# Reshaping an antibody against a PemK/MazF toxin

The target is a bacterial toxin of the PemK/MazF family, the toxin half of a type II toxin-antitoxin system. Many members of this family are ribonucleases that cut messenger RNA.

Target sequence: MAVKANPQPGDVILVEFPFSDVEGSKQRPAVVVSASSYPDCENEVIVLMITSQIQRAVCETDCQLWDWREAGLTTPSAVRCRPATIRMERVKSILGRLSEPDWQAVRECLRRAFGI

The binder is an antibody Fv, a heavy and a light variable domain, with each chain numbered sequentially from its first residue.

Starting design: VH: QVQLVQSGAEVKKPGASVKVSCKASGYTFTNSIFHWVRQAPGQGLEWMGTIEILYNRINYAQKFQGRVSMTRDTSTSTVYMELSSLRYEDTAVYYCARHSRNYFGKKRSSEDDLEFYWGQGTLVTVSS VL: QSVLTQPASVSGSPGQSITISCTGTSSDVGDGFYISWYQQHPGKAPKLMIYEDSKRASGVSSRFSGSKSGNTASLTISGLQAEDEADYYCFSLTANMRLVFGGGTKLTVL

In silico complex, binder last:
Amino acid sequence: MAVKANPQPGDVILVEFPFSDVEGSKQRPAVVVSASSYPDCENEVIVLMITSQIQRAVCETDCQLWDWREAGLTTPSAVRCRPATIRMERVKSILGRLSEPDWQAVRECLRRAFGI
Amino acid sequence: QVQLVQSGAEVKKPGASVKVSCKASGYTFTNSIFHWVRQAPGQGLEWMGTIEILYNRINYAQKFQGRVSMTRDTSTSTVYMELSSLRYEDTAVYYCARHSRNYFGKKRSSEDDLEFYWGQGTLVTVSS
Amino acid sequence: QSVLTQPASVSGSPGQSITISCTGTSSDVGDGFYISWYQQHPGKAPKLMIYEDSKRASGVSSRFSGSKSGNTASLTISGLQAEDEADYYCFSLTANMRLVFGGGTKLTVL
Repeated sequence: MAVKANPQPGDVILVEFPFSDVEGSKQRPAVVVSASSYPDCENEVIVLMITSQIQRAVCETDCQLWDWREAGLTTPSAVRCRPATIRMERVKSILGRLSEPDWQAVRECLRRAFGI
Repeated sequence: QVQLVQSGAEVKKPGASVKVSCKASGYTFTNSIFHWVRQAPGQGLEWMGTIEILYNRINYAQKFQGRVSMTRDTSTSTVYMELSSLRYEDTAVYYCARHSRNYFGKKRSSEDDLEFYWGQGTLVTVSS
Repeated sequence: QSVLTQPASVSGSPGQSITISCTGTSSDVGDGFYISWYQQHPGKAPKLMIYEDSKRASGVSSRFSGSKSGNTASLTISGLQAEDEADYYCFSLTANMRLVFGGGTKLTVL
């Protein structure tokens, strides 16, 4: 039996929501962008949501994942730069981890979205 | 209106390197994905790698890993492909090709809506 | 590196219709993404003919049509003309931004 580990920056996780999204799912993938110590204070992580509707992810700050399969996703996917703070109990599982090129692209996406 | 203009033909010796340039005009350079493709005499097209300009995200074909380097210069709207340790079998025409980052998102009135634009090709000959 | 399978050659007479097939493998092309077709005359750069499985590129004759069923894409050229004699390549742009090419098909008119 594996011990559930805290998600780390760059991890792709499955997050449970109380309501279905536009795609009809109460569970959605997301990538952790908060620092490793961020959960220490309030048991929360900051994430960017992942969508399978890649045709709608056309903003400059949207980031299509090149290595989505290796990250544990089952369909072509994009990271939307829509930050959300998620309580740890909403994290159902860790699906995988972004490849280094994809993780670097997501970090640049954040930099551009925040103007830093 | 999109144009990709590549550098001129080159003759190189085995073991040397070649750097081919591809200058883009007629659209927003940073919203581009570029591929490098080559065609040896009498053979089909062969993908070498992909570079995304906005994020500088690069993916090389496994065959060329370790010998190919792709870079961009946003100030001149130019992408480069450098192939090192040249061999006789690297003799080919090298093409750059471009499509937008939003390939799956459709816009009716922009020439950036076209799937791909190709450069005119650059012949690289490897001979002693 | 996967390669899409095309017949090495096809031939037809002026005015006939011909179809060129392009079949992927289940491992890479099975990502199911858009198939495109390029025409290449000797000494010239490839010219895009069909994209997104069935859409004609700007300025391409309606004699050219594309379709896809399962893992096989088809390029159909109706009303064959002498200038259609060229090499034809299919390729796929996968969702992970790689290109996979077919080996090419030489079309001979008569």

The site on the target mixes loops, strands and helices. Trp66 and Trp68 give it aromatic surface, Glu60, Asp62, Asp67, Asp102 and Glu108 give it negative charge, and Arg69 and Arg112 add positive charge. The structures and the direction of every change in binding come from computation; no experiment has confirmed them.

## Heavy I33F + F104S + G105Y, light M97T

Problem: Heavy Ile33 is in CDR-H1, Phe104 and Gly105 are in CDR-H3, and light Met97 is in CDR-L3. Can new aromatics at 33 and 105 make up for a small, polar serine at 104?

Solution: This variant scores below the starting design, which stays the working design. Heavy Phe104 had packed against target Ile54 and Gln64, while Ser104 only grazes Val58. Phe33 gains packing on Trp66 and Tyr105 on Val58, and light Thr97 keeps its contact with Trp66. The whole pose shifts, however, and heavy Tyr55 loses its hydrogen bond to the Glu60 backbone. The lost aromatic surface at 104 may contribute, but the four mutations can't be separated.

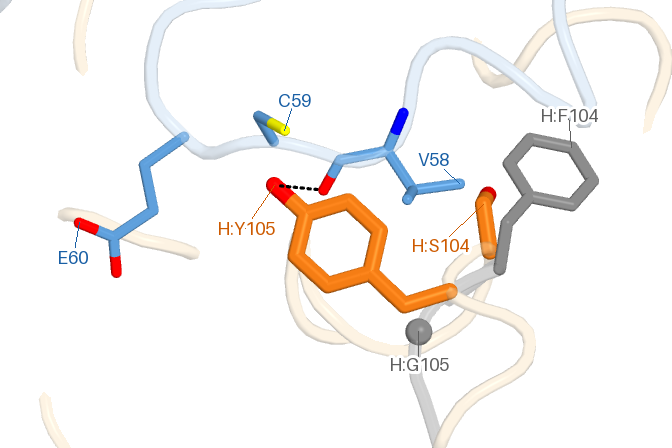
Heavy F104S and G105Y near target Val58, Cys59 and Glu60, with the old binder laid onto the new pose; old side chains are gray, new ones orange and target residues blue. Each close-up shows one of several predicted models, with close polar atoms joined by dashes; the text counts only contacts that most of the models share.

## Heavy I33F + E52D + R101Q + F104L

Problem: Here I33F joins E52D in CDR-H2 and R101Q and F104L in CDR-H3. Does the site tolerate a shorter acid, a neutral side chain in place of arginine, and leucine in place of phenylalanine?

Solution: The variant scores far below the working design, which is kept. In the working design, Glu52 packs on target Trp66, Arg101 hydrogen-bonds to the Asp62 backbone, and Phe104 covers Ile54 and Gln64. The model can't place the variant reliably, so its contacts can't say which mutation does the damage.

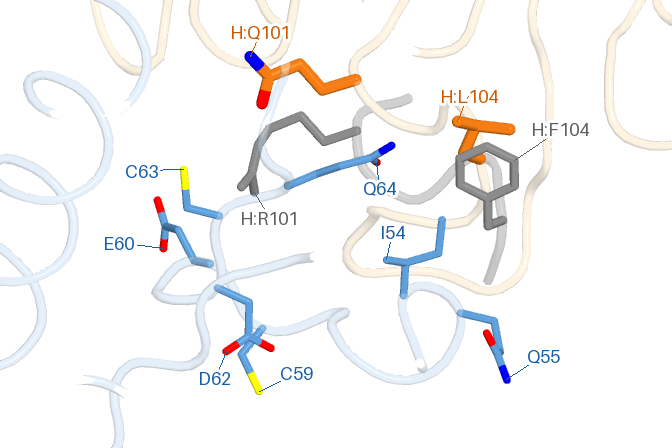
Heavy R101Q and F104L beside target Ile54, Asp62 and Gln64.

## Heavy Y55R + R57P + F104P

Problem: Tyr55 and Arg57 sit in CDR-H2 and Phe104 in CDR-H3. What happens when one aromatic becomes a charge and two other side chains become proline?

Solution: The modelled interface deteriorates badly, and the working design stands. Tyr55 had bonded to the Glu60 backbone and packed on Cys63, Ala105, Glu108 and Cys109 of the target, while Arg57 had formed a salt bridge with Asp102. Proline has no charge to replace that arginine, a plausible part of the loss, though no dependable pose exists to test it.

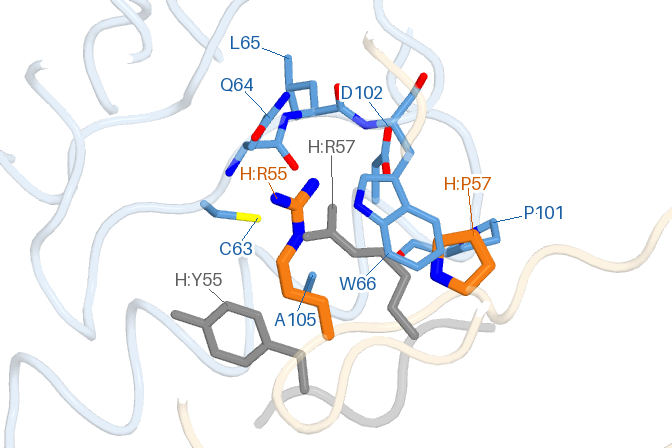
Heavy Y55R and R57P near target Gln64, Trp66 and Asp102, with the variant laid onto the earlier pose.

## Light N96S

Problem: Light Asn96, in CDR-L3, packs on target Trp66. Is a smaller polar side chain any use here?

Solution: Yes: this variant is superior by the score and becomes the working design. Ser96 gives up the packing on Trp66 but forms hydrogen bonds to target Asp67 through both its side chain and its backbone. As a single mutation it earns the credit itself, probably because a compact hydroxyl suits the acidic Asp67.

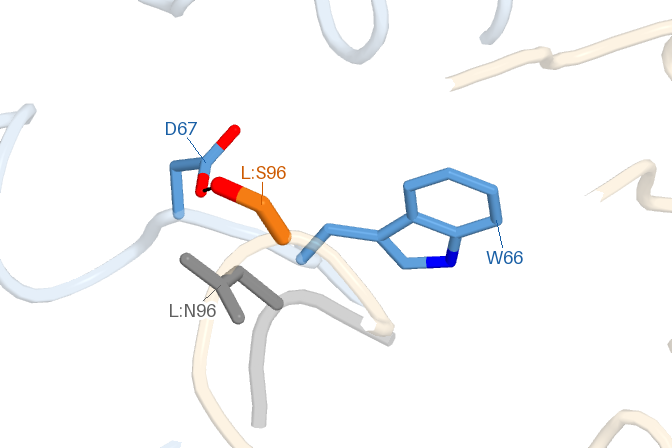
Light N96S by target Trp66 and Asp67, with the old binder laid onto the new pose.

## Heavy F104Y

Problem: Tyrosine keeps the aromatic ring of Phe104 in CDR-H3 and adds a hydroxyl. Does that polar group matter?

Solution: The score barely moves, so the working design is unchanged. Tyr104 still packs on target Ile54, and its hydroxyl finds no partner in this model. Nearby, Arg101 loses its bond to the Asp62 backbone and Asn102 its packing on Val58, yet the prediction hardly registers either loss.

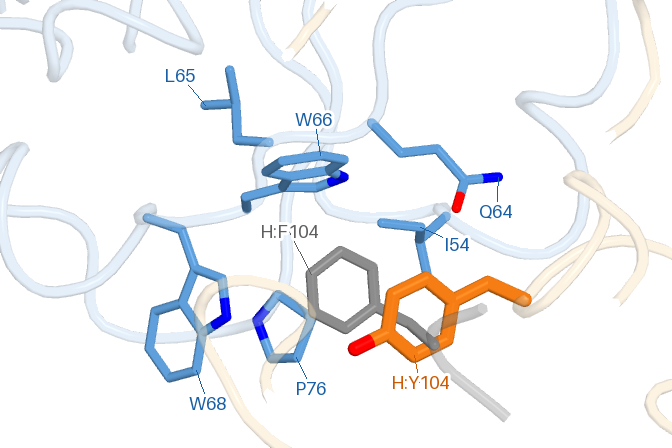
Heavy F104Y near target Ile54, Gln64, Trp68 and Pro76.

## Heavy R57K + Y103G, light S26K + D31E

Problem: R57K in CDR-H2 preserves positive charge, Y103G strips a side chain from CDR-H3, and S26K and D31E alter CDR-L1. Is charge alone enough at 57?

Solution: This combination scores far below the working design, which is retained. Arg57 normally pairs with target Asp102, bonds to the Gln64 backbone and packs on Trp66, Pro101 and Ala105. Lysine keeps the charge but lacks arginine's broad, flat end group, which may matter. With no trustworthy pose and three other mutations present, that remains a guess.

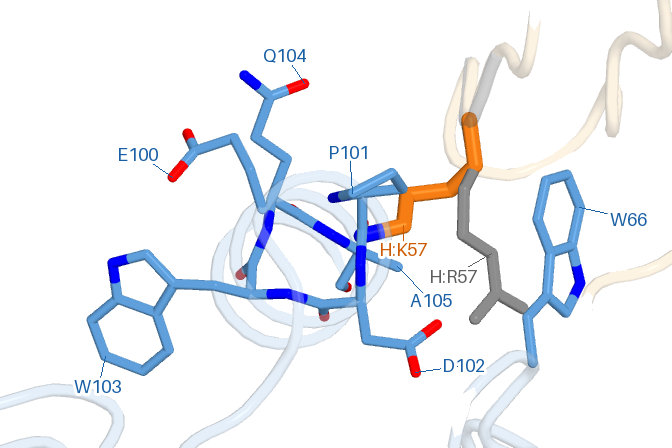
Heavy R57K near target Trp66, Pro101 and Asp102, with the variant laid onto the earlier pose.

## Heavy E52F

Problem: Glu52, in CDR-H2, rests against target Trp66. Would an aromatic side chain make a better neighbor for the tryptophan?

Solution: No, the variant is far inferior by the score, and the working design stays. Ring beside ring sounds attractive, but the model finds no reliable arrangement. Phenylalanine is bulkier and uncharged, so a poor fit is likely, though the contacts can't show where it arises.

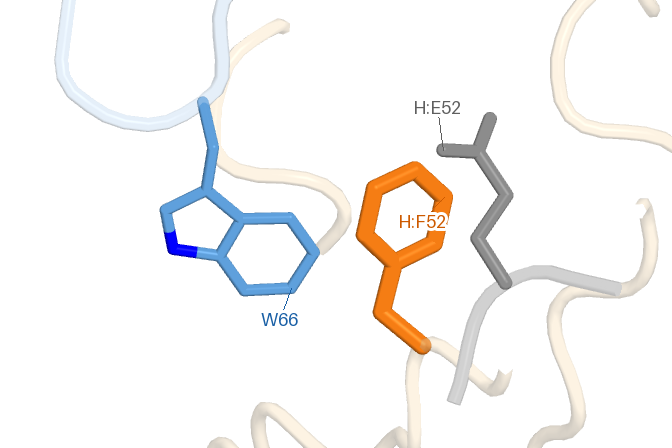
Heavy E52F beside target Trp66.

## Heavy Y55F + R57M + R101G, light S96N

Problem: These mutations remove a hydroxyl at 55 and the charges at 57 and 101, and return light 96 to asparagine. Can greasier contacts carry the site?

Solution: The score falls far below that of the working design, which is kept. Tyr55 and Arg101 both hydrogen-bond to target backbone, Arg57 pairs with Asp102, and light Ser96 bonds to Asp67. All four residues change and the complex loses any confident placement. Losing so much polar and charged bonding is a reasonable suspect, with no single culprit.

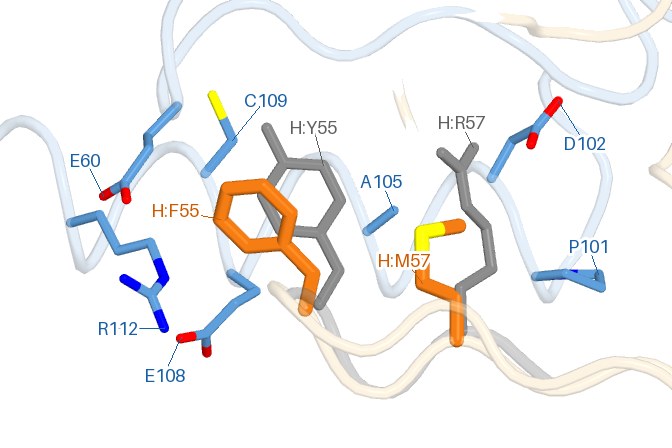
Heavy Y55F and R57M near target Glu60, Asp102 and Glu108, with the variant laid onto the earlier pose.

## Heavy Y55W

Problem: Heavy Tyr55 lies against a helix of the target. Does a larger aromatic do better?

Solution: It doesn't; the variant scores below the working design, which remains. Trp55 packs broadly, on Glu60, Thr61, Ala105, Glu108, Cys109 and Arg112, but the tyrosine's hydrogen bonds to the backbone of Glu60 and Asp62 are gone. Extra surface apparently doesn't repay the lost hydroxyl.

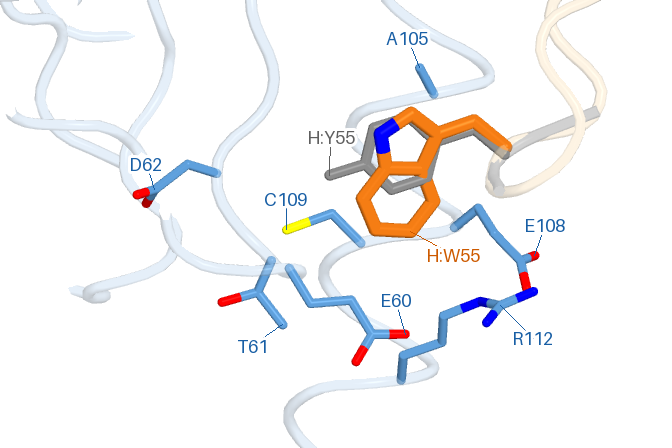
Heavy Y55W against target Glu60, Asp62, Ala105, Glu108 and Arg112.

## Light F33Y

Problem: Light Phe33, in CDR-L1, packs on target Arg69. Is a hydroxyl helpful there?

Solution: The result is a near tie, and the working design carries on. Tyr33 exchanges packing on Arg69 for a hydrogen bond to it, and the two contacts seem roughly equal in value.

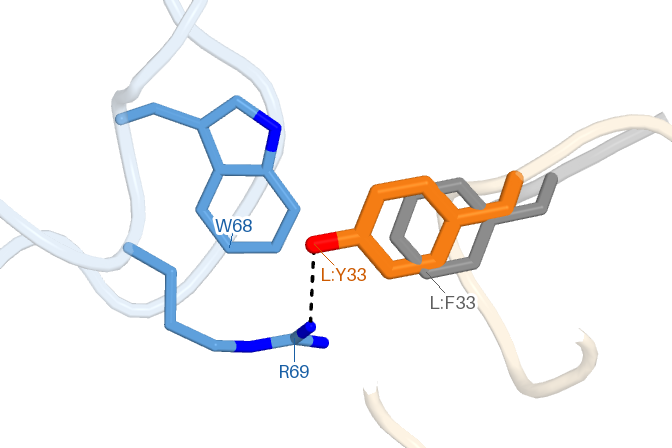
Light F33Y beside target Trp68 and Arg69.

## Heavy T30H + N102L + F104Y

Problem: F104Y returns, now with T30H in CDR-H1 and N102L in CDR-H3. Does company change its effect?

Solution: The modelled interface improves, and this variant becomes the working design. His30 hydrogen-bonds to target Glu60, and Leu102 keeps packing on Val58, a natural match of greasy side chains. Tyr104 now touches Ile54, Gln64 and Pro76 and bonds to Trp68. Since F104Y alone was neutral, the gain probably needs T30H, N102L or the combination.

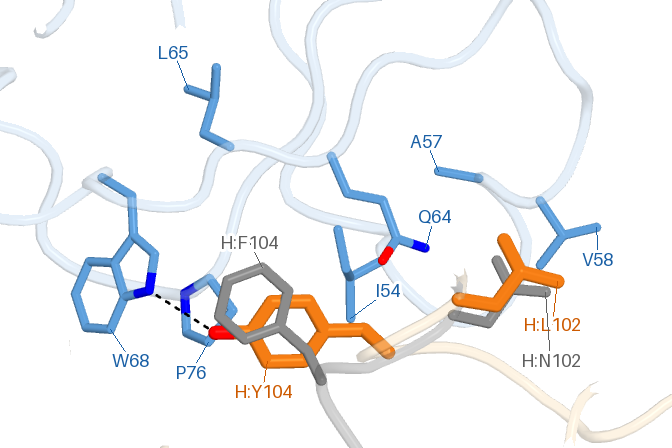
Heavy N102L and F104Y around target Ile54, Val58, Gln64, Trp68 and Pro76.

## Heavy H30T + Y104F + G105A

Problem: Two of those mutations are reversed while Gly105 becomes alanine. Does the advantage survive?

Solution: The score is about level, so the working design is not replaced. Thr30 loses the hydrogen bond to target Glu60, and Phe104 keeps only a light touch on Ile54. In partial exchange, Ala105 packs on Ile54 and heavy Asn59 on Trp66. These gains may offset the losses, but the trio hides each contribution.

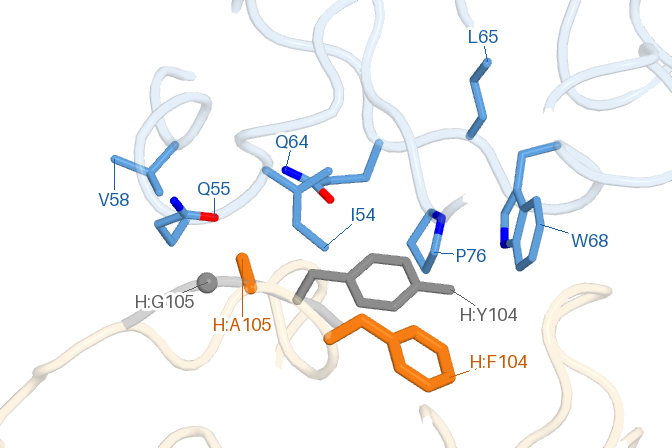
Heavy Y104F and G105A near target Ile54, Gln64, Trp68 and Pro76.

## Heavy L54D + Y55V + L102M, light F33Q

Problem: L54D places an acid near target Arg112, Y55V shrinks an aromatic, and L102M and F33Q alter CDR-H3 and CDR-L1. Can a new charge pair pay for the rest?

Solution: It can't: the variant scores far below the working design, which holds. Asp54 does form a salt bridge with Arg112. But Val55 retains only Ala105 and Glu108, Met102 leaves Val58, and light Gln33 loses Arg69. The smaller, nonpolar side chain at 55 is a likely contributor, not a proven one.

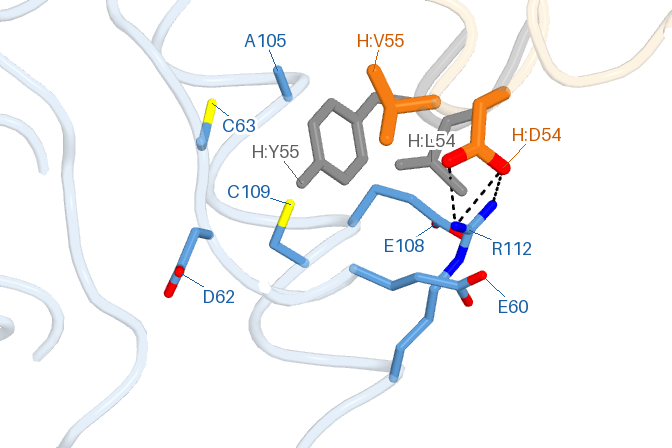
Heavy L54D and Y55V near target Glu60, Ala105, Glu108 and Arg112.

## Heavy N31K + G105A, light G32Y + F33Y

Problem: N31K adds positive charge to CDR-H1, G105A a methyl to CDR-H3, and G32Y and F33Y put two tyrosines side by side in CDR-L1. Is there unused surface to reach?

Solution: There seems to be, as this variant is superior by the score and becomes the working design. Light Tyr32 packs on target Trp68 and Pro76, where glycine touched nothing. Tyr33 and Lys31 make only marginal contacts, while heavy Lys106 now packs on Gln55. The new aromatic surface at 32 is the clearest candidate, though the mutations arrived together.

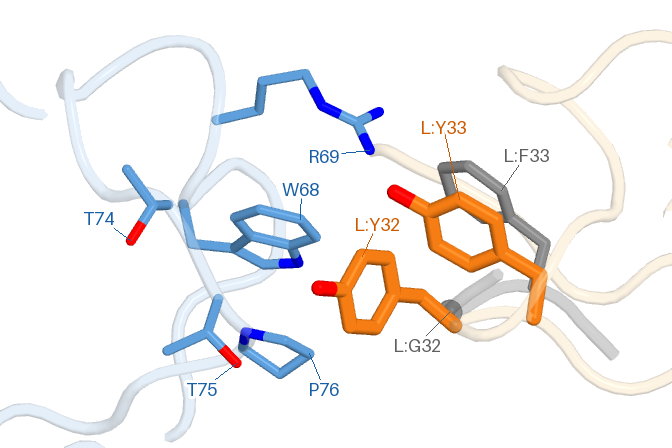
Light G32Y and F33Y near target Trp68, Arg69 and Pro76.

## Heavy H30T + E52D + Y55F, light S96N

Problem: Each mutation is modest: histidine to threonine, a shorter acid, a missing hydroxyl, and serine back to asparagine. Do they add up?

Solution: They do, unfavorably; the variant scores below the working design, which stays. Phe55 keeps all of the tyrosine's packing but not its bonds to the Glu60 and Asp62 backbone. Thr30 loses Glu60, and Asn96 loses its bonds to Trp66 and Asp67. Asp52 still packs on Trp66. Fewer polar contacts probably explain the drop, shared in unknown proportions.

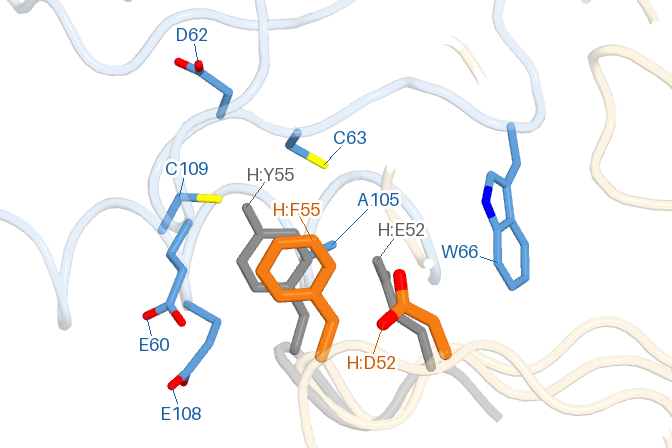
Heavy E52D and Y55F near target Glu60, Asp62, Trp66 and Glu108.

## Heavy I58P

Problem: Heavy Ile58, in CDR-H2, barely meets the target. Is it therefore free to change?

Solution: Far from it: the variant scores far below the working design, which is kept. Pro58 has the same marginal contacts with target Trp66 and Pro101, while Tyr55 loses its bond to the Asp62 backbone. These small changes don't account for so large a drop. Proline's rigidity may strain the loop that presents Tyr55 and Arg57.

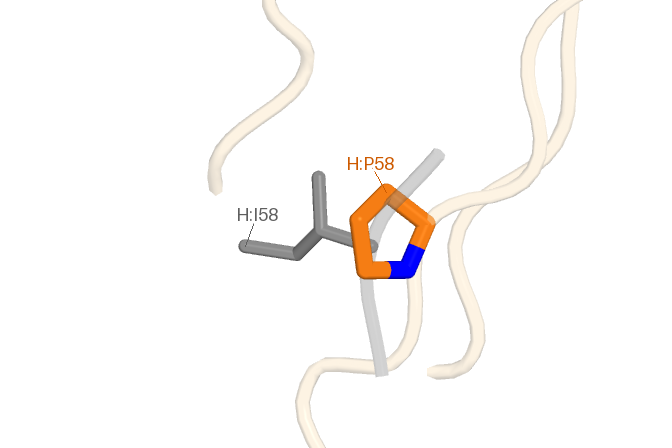
Heavy I58P in CDR-H2, with no target residue close enough to be drawn.

## Heavy L102N + Y104F, light Y32G

Problem: This variant undoes three earlier mutations in CDR-H3 and CDR-L1. Are they still earning their place?

Solution: Together they appear to be, since the variant is inferior by the score and the working design remains. Light Gly32 loses target Trp68 and Pro76, and Phe104 keeps Ile54 but drops Pro76. Asn102 still packs on Val58. Reduced aromatic and polar contact fits the result without singling out one position.

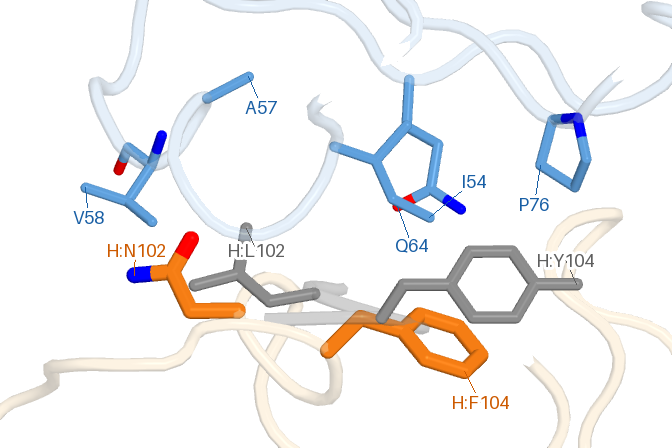
Heavy L102N and Y104F near target Ile54, Val58, Gln64 and Pro76.

## The final design

The overall best is the variant that brought in N31K + G105A on the heavy chain and G32Y + F33Y on the light. It also carries heavy T30H + N102L + F104Y and light N96S, and it scores far above the starting design.

Final design: VH: QVQLVQSGAEVKKPGASVKVSCKASGYTFHKSIFHWVRQAPGQGLEWMGTIEILYNRINYAQKFQGRVSMTRDTSTSTVYMELSSLRYEDTAVYYCARHSRLYYAKKRSSEDDLEFYWGQGTLVTVSS VL: QSVLTQPASVSGSPGQSITISCTGTSSDVGDYYYISWYQQHPGKAPKLMIYEDSKRASGVSSRFSGSKSGNTASLTISGLQAEDEADYYCFSLTASMRLVFGGGTKLTVL

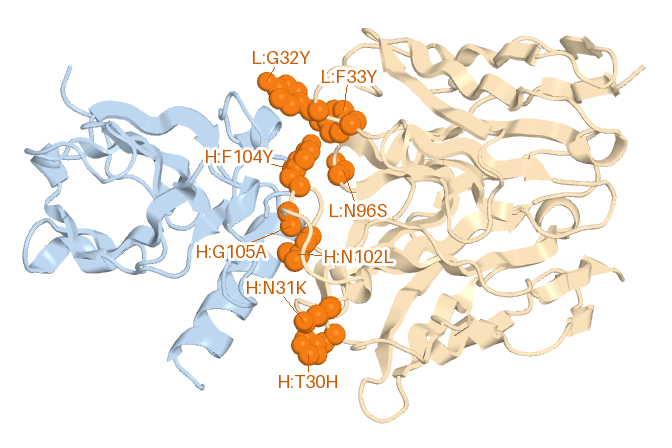
The whole final complex, with the target pale blue, the binder pale orange, and side chains that differ from the start shown as orange spheres.

## What this target wants from a binder

The predictions favor a heavy-chain CDR-H2 that stays largely intact. Position 55 wants tyrosine, which combines an aromatic ring with a hydroxyl: tryptophan alone scores lower, and arginine, phenylalanine and valine appear only in losing combinations. Position 57 favors arginine, facing target Asp102, although its replacements were never tested alone. Glu52 should not become phenylalanine, and proline is best avoided at 58, even though that residue hardly touches the target.

In CDR-H3, a greasy side chain at 102 suits target Val58, with leucine the best supported. An aromatic at 104 suits Ile54, and tyrosine and phenylalanine are hard to rank. His30 offers a polar contact to Glu60, but its own value is unsettled.

On the light chain, serine at 96 is the clearest single gain, bonding to Asp67. Tyrosine at 32 probably helps by covering Trp68 and Pro76, while 33 accepts phenylalanine or tyrosine alike. Overall, the predictions favor aromatics that can also hydrogen-bond, arginine opposite acid, and small polar groups near Asp67. They disfavor added bulk or proline in CDR-H2, and new charge pairs bought by giving up established contacts.